Side-chain replacements in an antibody Fv modelled against Rof

The target was the transcriptional antiterminator Rof from Gammaproteobacteria: MSDNPYQPIACGLHESYQYAVMSRTRLNLTWRDDAGQIHQARVLPIDVVTRNKAEYLIVRDPSGEALTVRLDRILGVINLTTGKNLE

The starting Fv, numbered sequentially along each chain, was: VH: QVQLVQSGAEVKKPGSSVKVSCKASGYTFTDYSISWVRQAPGQGLEYLGIINTLFGIANYNEKFKGRVTITADKSTSTAYMELSSLRSEDTAVYYCARMYEEPSEDPDDKDVWGQGTMVTVSS VL: DVVMTQSPLSLPVTLGQPASISCRSSQSLLDDNGDNILYWFQQRPGQSPRRLIYKASNLDSGVPDRFSGSGSGTDFTLKISRVEAEDVGVYYCMQGLTFPYTFGQGTKLEIK

The two are predicted to dock like this:
Amino acid sequence: MSDNPYQPIACGLHESYQYAVMSRTRLNLTWRDDAGQIHQARVLPIDVVTRNKAEYLIVRDPSGEALTVRLDRILGVINLTTGKNLE
Amino acid sequence: QVQLVQSGAEVKKPGSSVKVSCKASGYTFTDYSISWVRQAPGQGLEYLGIINTLFGIANYNEKFKGRVTITADKSTSTAYMELSSLRSEDTAVYYCARMYEEPSEDPDDKDVWGQGTMVTVSS
Amino acid sequence: DVVMTQSPLSLPVTLGQPASISCRSSQSLLDDNGDNILYWFQQRPGQSPRRLIYKASNLDSGVPDRFSGSGSGTDFTLKISRVEAEDVGVYYCMQGLTFPYTFGQGTKLEIK
Repeated sequence: MSDNPYQPIACGLHESYQYAVMSRTRLNLTWRDDAGQIHQARVLPIDVVTRNKAEYLIVRDPSGEALTVRLDRILGVINLTTGKNLE
Repeated sequence: QVQLVQSGAEVKKPGSSVKVSCKASGYTFTDYSISWVRQAPGQGLEYLGIINTLFGIANYNEKFKGRVTITADKSTSTAYMELSSLRSEDTAVYYCARMYEEPSEDPDDKDVWGQGTMVTVSS
Repeated sequence: DVVMTQSPLSLPVTLGQPASISCRSSQSLLDDNGDNILYWFQQRPGQSPRRLIYKASNLDSGVPDRFSGSGSGTDFTLKISRVEAEDVGVYYCMQGLTFPYTFGQGTKLEIK
């Protein structure tokens, strides 16, 4: 349970994260950590990276700290510029 | 046209609960988040929480954590805010809103506020 | 929570004269992009709030250019260059950097 194999996300959603990185779009990000706890933060997406056959969103929180979130553990994303949910 | 239409005014006793509805029309409900804000009589605005209507995941102002529940029903395009253990201090107009940080180039993508729901808590 | 403090809380103004409203935050509202995540709303009597200014200094769509916003970090100002009768209402600043988002107490603008 604590380290499930990565499940690729839809290509359209992956492209949405890449666009948010390029456009410096603030996001309200909700995700589940390895322990199963839910987190939510206003973040600036910095990059989308691939490591060990998994894909990650690199974000910066309001304190300036960088966080790495596996894409398939993201439970919900709001584009704060437009108020739109990313899907 | 994009609209958020809220349920009607309510009068409640202390210790009870209220559930305010917010029905969206004129757009795809699951495309946008919904925020809840309240305003006590003669007072300023206070943010309650926001819901991602696609996934049904809400984030709450910790001041109200444990008393407020925000939900979304995709089948009826309706968001709900429920406040429990009501006190006289909860007397306020409650608003739902689609809120943006900045205007989009799409003229249909703008801030939309419900008309407000007055909730009166009296003994 | 970030505390937003407005001044003055009551602002009587003669028609055609300028008005100025101050908003101060308990912490900086600058984000990593160098944007100030501060908004100004207007609430006319009996109406829902309407956004006027986004990110401290940018006019929202359809807002008259007699409105302007300025400031950075912790100190912000909303100005109306020439007050009109339709400007009567309550003005709120709001920070959107740190959840929960928080509002100032409001400034009631009246024509004297």

All structures and effects on binding described here came from computational prediction, and none was measured in a laboratory.

The first trial made the replacement heavy T30Q in the starting design, which served as the template until a variant outranked it. Heavy T30, in CDR-H1, hydrogen bonded through its backbone to target N85. The replacement had no appreciable effect on predicted binding. Glutamine kept the same bond, which presumably depended little on the side chain.

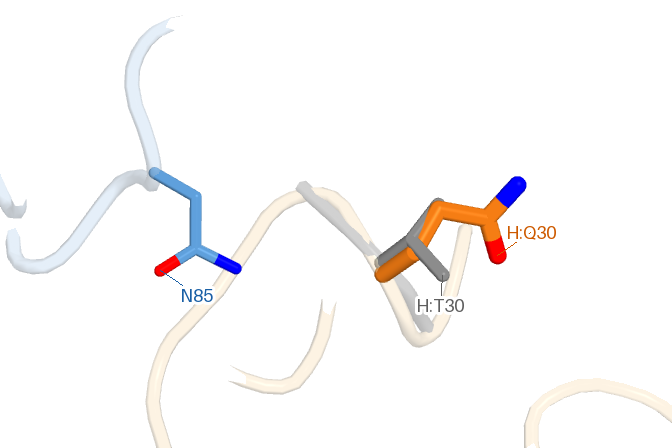
Heavy T30Q beside target N85, with the old side chain in gray, the new one in orange and the target in blue. Each close-up shows one of several predicted models, with close polar atoms joined by dashes; the discussion ignores those that don't recur across predictions.

The second trial was heavy N52L, in CDR-H2. The asparagine hydrogen bonded to the backbone of target V77 and lay against target I78 and N85. With leucine, the Fv likely ranked below the template as a binder. The variant could not be placed reliably on the target, so its contacts were unknown, but a leucine side chain has no polar group with which to keep that hydrogen bond.

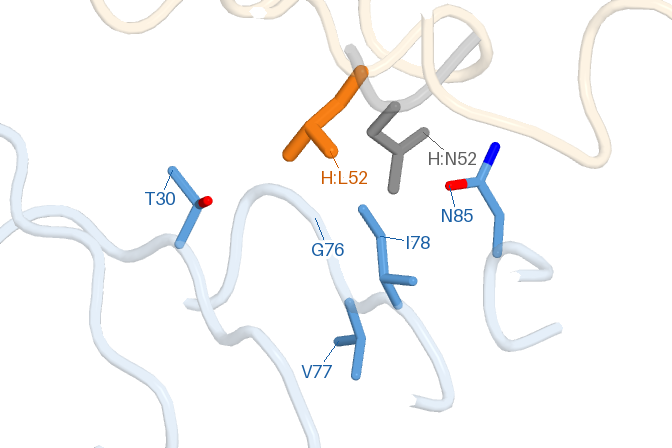
Heavy N52L with target T30, G76, V77, I78 and N85.

Heavy S33G removed a CDR-H1 side chain that touched target I78 and hydrogen bonded to the backbone of target G83, alongside a bond between the two main chains. Against the template, it likely tied on binding. Glycine kept the main-chain bond and added a backbone bond to target N85, while heavy Y100 lost contact with target G83. These gains and losses may have cancelled, and the template kept its serine.

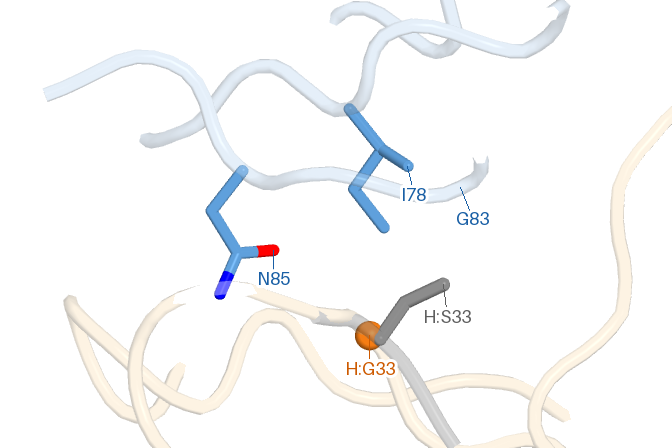
Heavy S33G with target I78, G83 and N85.

Light G96E put an acidic side chain on a CDR-L3 residue that had only grazed target R42. In the prediction, the change seemed to hurt. No dependable model of the complex emerged, despite the prospect of pairing with the arginine. The site may have lacked room for glutamate, or the loop may have needed the conformational freedom of glycine.

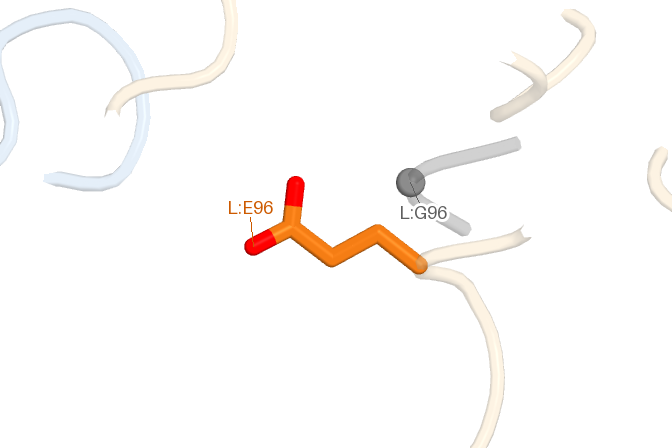
Light G96E, with no target residue near enough to be drawn.

Heavy N52S exchanged the amide that bonded to the target V77 backbone for a hydroxyl. The computed verdict was a loss, and the position of the Fv became uncertain. Serine can form hydrogen bonds, but it is shorter than asparagine and may have been unable to reach the same partner.

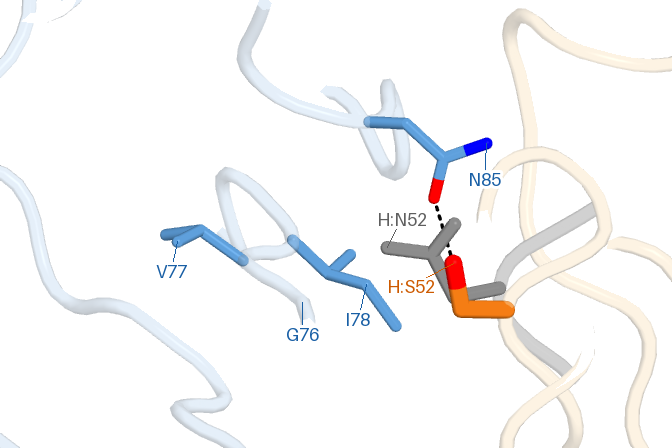
Heavy N52S with target G76, V77, I78 and N85.

Heavy M99F introduced an aromatic ring in CDR-H3, where methionine made only marginal contact with target G83. Predicted affinity was essentially unchanged. Phenylalanine was just as peripheral, which probably explained the tolerance. Elsewhere, heavy I57 gained contact with target L75 and heavy Y100 lost contact with target G83.

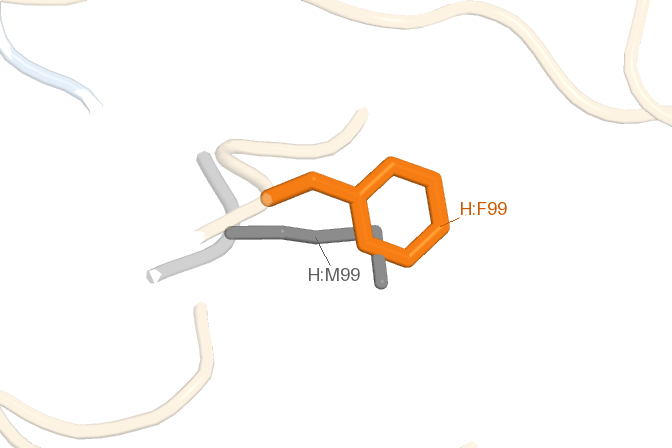
Heavy M99F, with no target residue close enough to appear.

Heavy N52T placed a branched hydroxyl side chain where asparagine had met target V77, I78 and N85. It weakened predicted binding and left the binding mode unresolved. Taken with leucine and serine, this suggested that neither similar size nor polarity alone sufficed, and that the target strand required the reach and geometry of the asparagine amide.

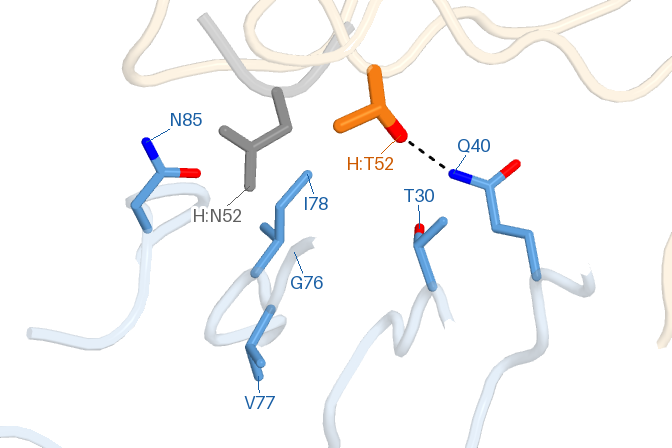
Heavy N52T with target T30, Q40, G76, V77, I78 and N85.

Heavy N59Y enlarged a CDR-H2 residue that both rested on target Q40 and hydrogen bonded to it. The variant likely ranked alongside the template as a binder. Tyrosine gave up the bond and lay against target H39 and Q40. Light Y101 gained a hydrogen bond to target N28, and heavy N52 lost its packing against target N85. Broader surface contact apparently made up for what was lost, without exceeding it.

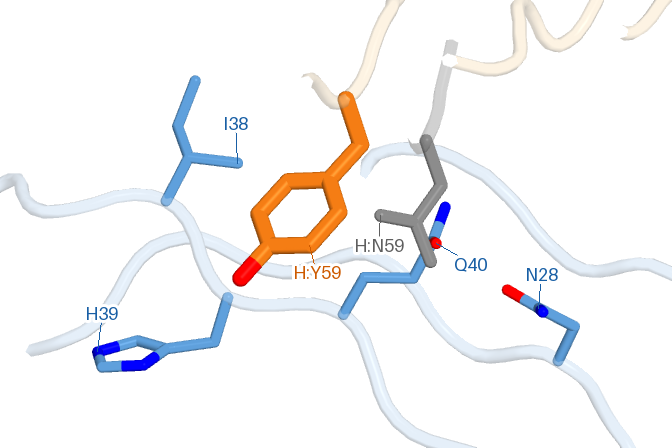
Heavy N59Y with target N28, I38, H39 and Q40.

Heavy Y100T replaced a CDR-H3 ring that lay against target T82 and G83. Against the template, it likely won on binding, and the variant became the new template. Threonine retained only the contact with target T82. Heavy I57 came to touch target L75, whereas heavy Y32 and F55 lost their contacts with target G83 and G76, respectively. The contacts alone did not explain the gain, although a smaller residue may have let CDR-H3 settle more easily against the target loop.

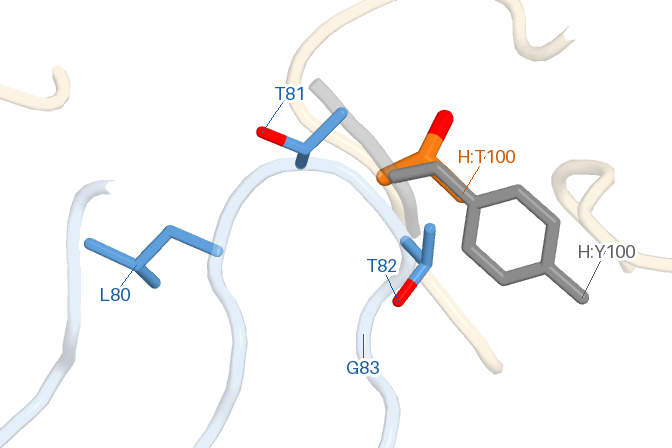
Heavy Y100T with target L80, T81, T82 and G83.

Heavy E101T altered the next residue of CDR-H3. In the new template, this glutamate formed a salt bridge with target R42, touched target L80 and made main-chain hydrogen bonds with target L80 and T81. The change seemed to hurt predicted binding severely. No trustworthy arrangement of the complex was obtained. Threonine could not supply the charge, and its branching close to the backbone may also have disturbed the main-chain pairing.

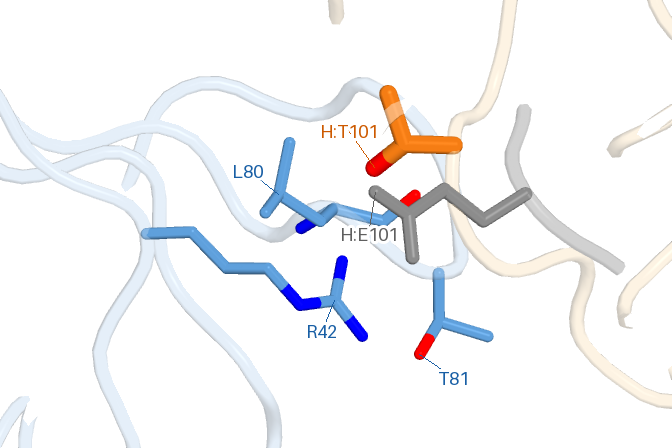
Heavy E101T, laid onto the pose of the earlier design, with target R42, L80 and T81.

Heavy S33G was then made in the template carrying heavy T100. Here serine touched target I78, bonded to target G83 through both side chain and backbone, and made a backbone bond to target N85. The computed verdict was a gain, and glycine was carried forward. Both backbone bonds survived and no new contact appeared, so the contacts gave no clear reason. Since the same replacement had been neutral with heavy Y100 present, its benefit appeared to depend on that position, perhaps because both residues faced the same stretch of the target.

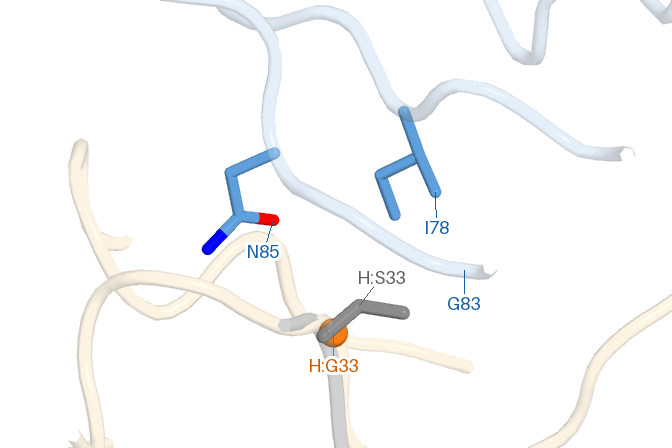
Heavy S33G in the heavy T100 background, with target I78, G83 and N85.

Heavy G33P constrained that same position, where the glycine backbone bonded to target G83 and N85. Predicted affinity was greatly reduced. Proline touched target I78 but made neither bond. Heavy I50 and N52 both lost contact with target I78, and heavy N52 also lost its bond to target V77, although light Y101 gained one to target N28. Proline has no backbone amide hydrogen to donate, and its ring probably both spoiled the close approach of CDR-H1 and displaced CDR-H2.

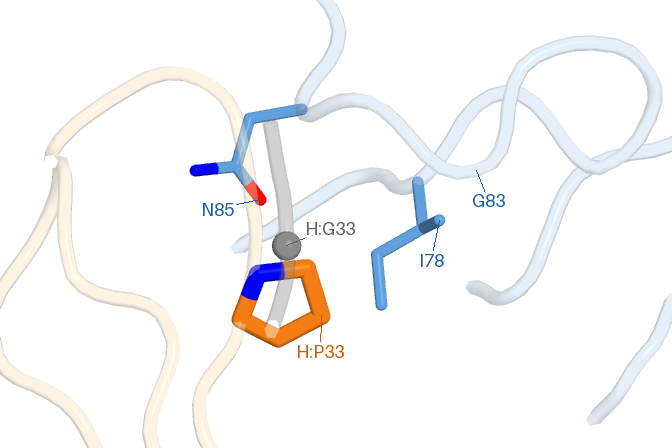
Heavy G33P with target I78, G83 and N85.

Heavy L54Q put a polar amide in place of a CDR-H2 leucine that rested against target N85 and E87. It weakened predicted binding by a large margin. Glutamine kept only the contact with target E87, and light F99 lost contact with target Q40. The leucine may have mattered as a nonpolar cover for target N85, sheltering from water the hydrogen bonds that this residue made with the heavy chain.

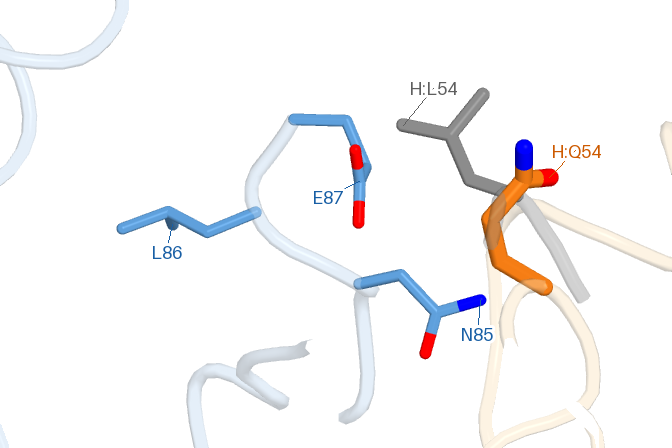
Heavy L54Q with target N85, L86 and E87.

Light Y101D introduced a negative charge in CDR-L3, where tyrosine had scarcely reached target L80. With aspartate, the Fv likely ranked far above the template as a binder, and it became the template in turn. Light D101 formed a salt bridge with target R42, and heavy E101 switched its own salt bridge from target R42 to R26. Light D31 gave up its bridge to target R26 and lay against target L44, light I37 lost contact with target R42, and heavy N59 gained a hydrogen bond to target N28. The gain plausibly arose from this rearrangement, in which a nearly idle position was put to use and each arginine was paired with a carboxylate from one of the central CDR3 loops.

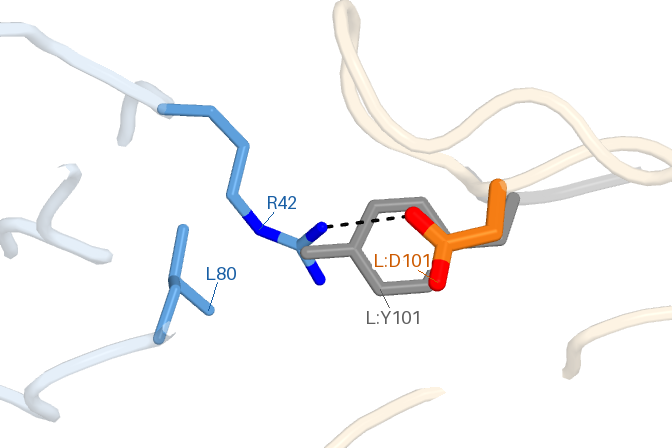
Light Y101D with target R42 and L80.

Heavy T100S removed a methyl group from the residue touching target T82. Against the template, it likely tied on binding, and threonine was retained. Serine kept the contact, while light D31 lost its contact with target L44. The methyl group thus seemed dispensable, consistent with a preference for a small residue at this position.

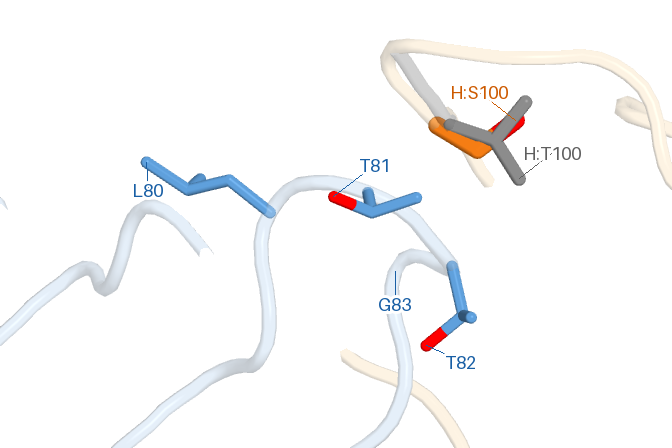
Heavy T100S with target L80, T81, T82 and G83.

Heavy D31H replaced a CDR-H1 aspartate that made a main-chain hydrogen bond with target N85 and sat near the like charge of target E87. The change seemed to do little or nothing to predicted binding and was not kept. Histidine preserved the bond and removed the pairing of negative charges. That repulsion may have been minor, perhaps because water screened it.

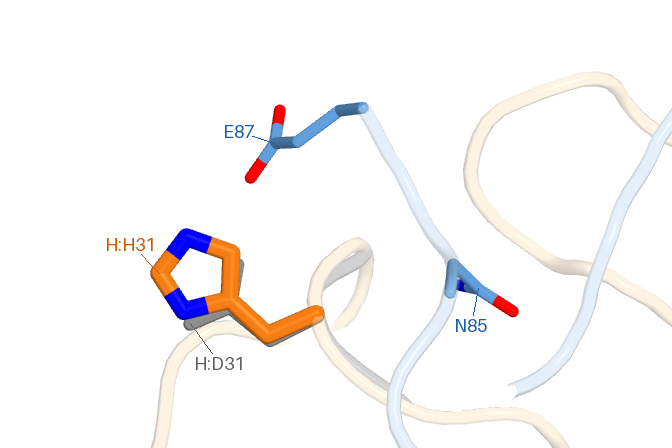
Heavy D31H with target N85 and E87.

Heavy E101L put a nonpolar side chain in place of the glutamate, which now bridged to target R26 while still touching target L80 and bonding to the main chain of target L80 and T81. The computed verdict was a loss. Leucine kept the packing against target L80 and the bond to target T81, but lost the salt bridge and the other main-chain bond. Light D31 also parted from target L44. As with threonine, the result suggested that an uncharged residue could not serve beside these arginines.

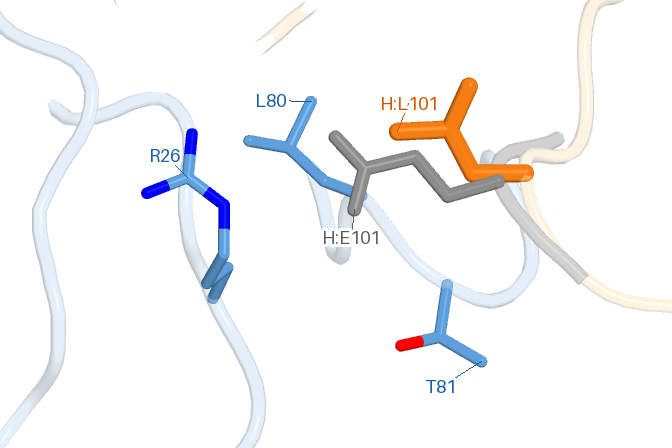
Heavy E101L with target R26, L80 and T81.

The best design overall carried heavy S33G + heavy Y100T + light Y101D. It ranked far above the starting Fv in predicted binding, and its interface was modelled with confidence. Its sequence was: VH: QVQLVQSGAEVKKPGSSVKVSCKASGYTFTDYGISWVRQAPGQGLEYLGIINTLFGIANYNEKFKGRVTITADKSTSTAYMELSSLRSEDTAVYYCARMTEEPSEDPDDKDVWGQGTMVTVSS VL: DVVMTQSPLSLPVTLGQPASISCRSSQSLLDDNGDNILYWFQQRPGQSPRRLIYKASNLDSGVPDRFSGSGSGTDFTLKISRVEAEDVGVYYCMQGLTFPDTFGQGTKLEIK

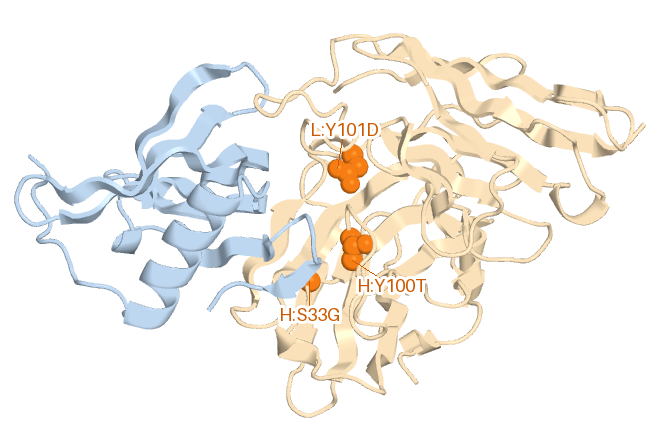
The whole final complex, with the target in pale blue, the Fv in pale orange and the replacements heavy S33G + heavy Y100T + light Y101D as orange spheres.

Taken together, the predictions favored a binder that met target R26 and R42 with separate acidic side chains, glutamate at heavy 101 and aspartate at light 101. They also favored close main-chain pairing, of CDR-H3 with target L80 and T81 and of CDR-H1 with target G83 and N85. This region was best served by a small residue at heavy 100, either threonine or serine, and by glycine at heavy 33 once threonine was in place. In CDR-H2, the preferred residues were asparagine at heavy 52, bonded to the target V77 backbone, and leucine at heavy 54, lying over target N85 and E87. Salt bridges from heavy D109 to target K84 and from light D32 to target R60 appeared in both the starting and final models, but were never tested.

Heavy 30, 31, 59 and 99 each tolerated the one alternative tried, without benefit. The predictions argued against proline at heavy 33, glutamate at light 96, glutamine at heavy 54, loss of the amide at heavy 52 and loss of the negative charge at heavy 101.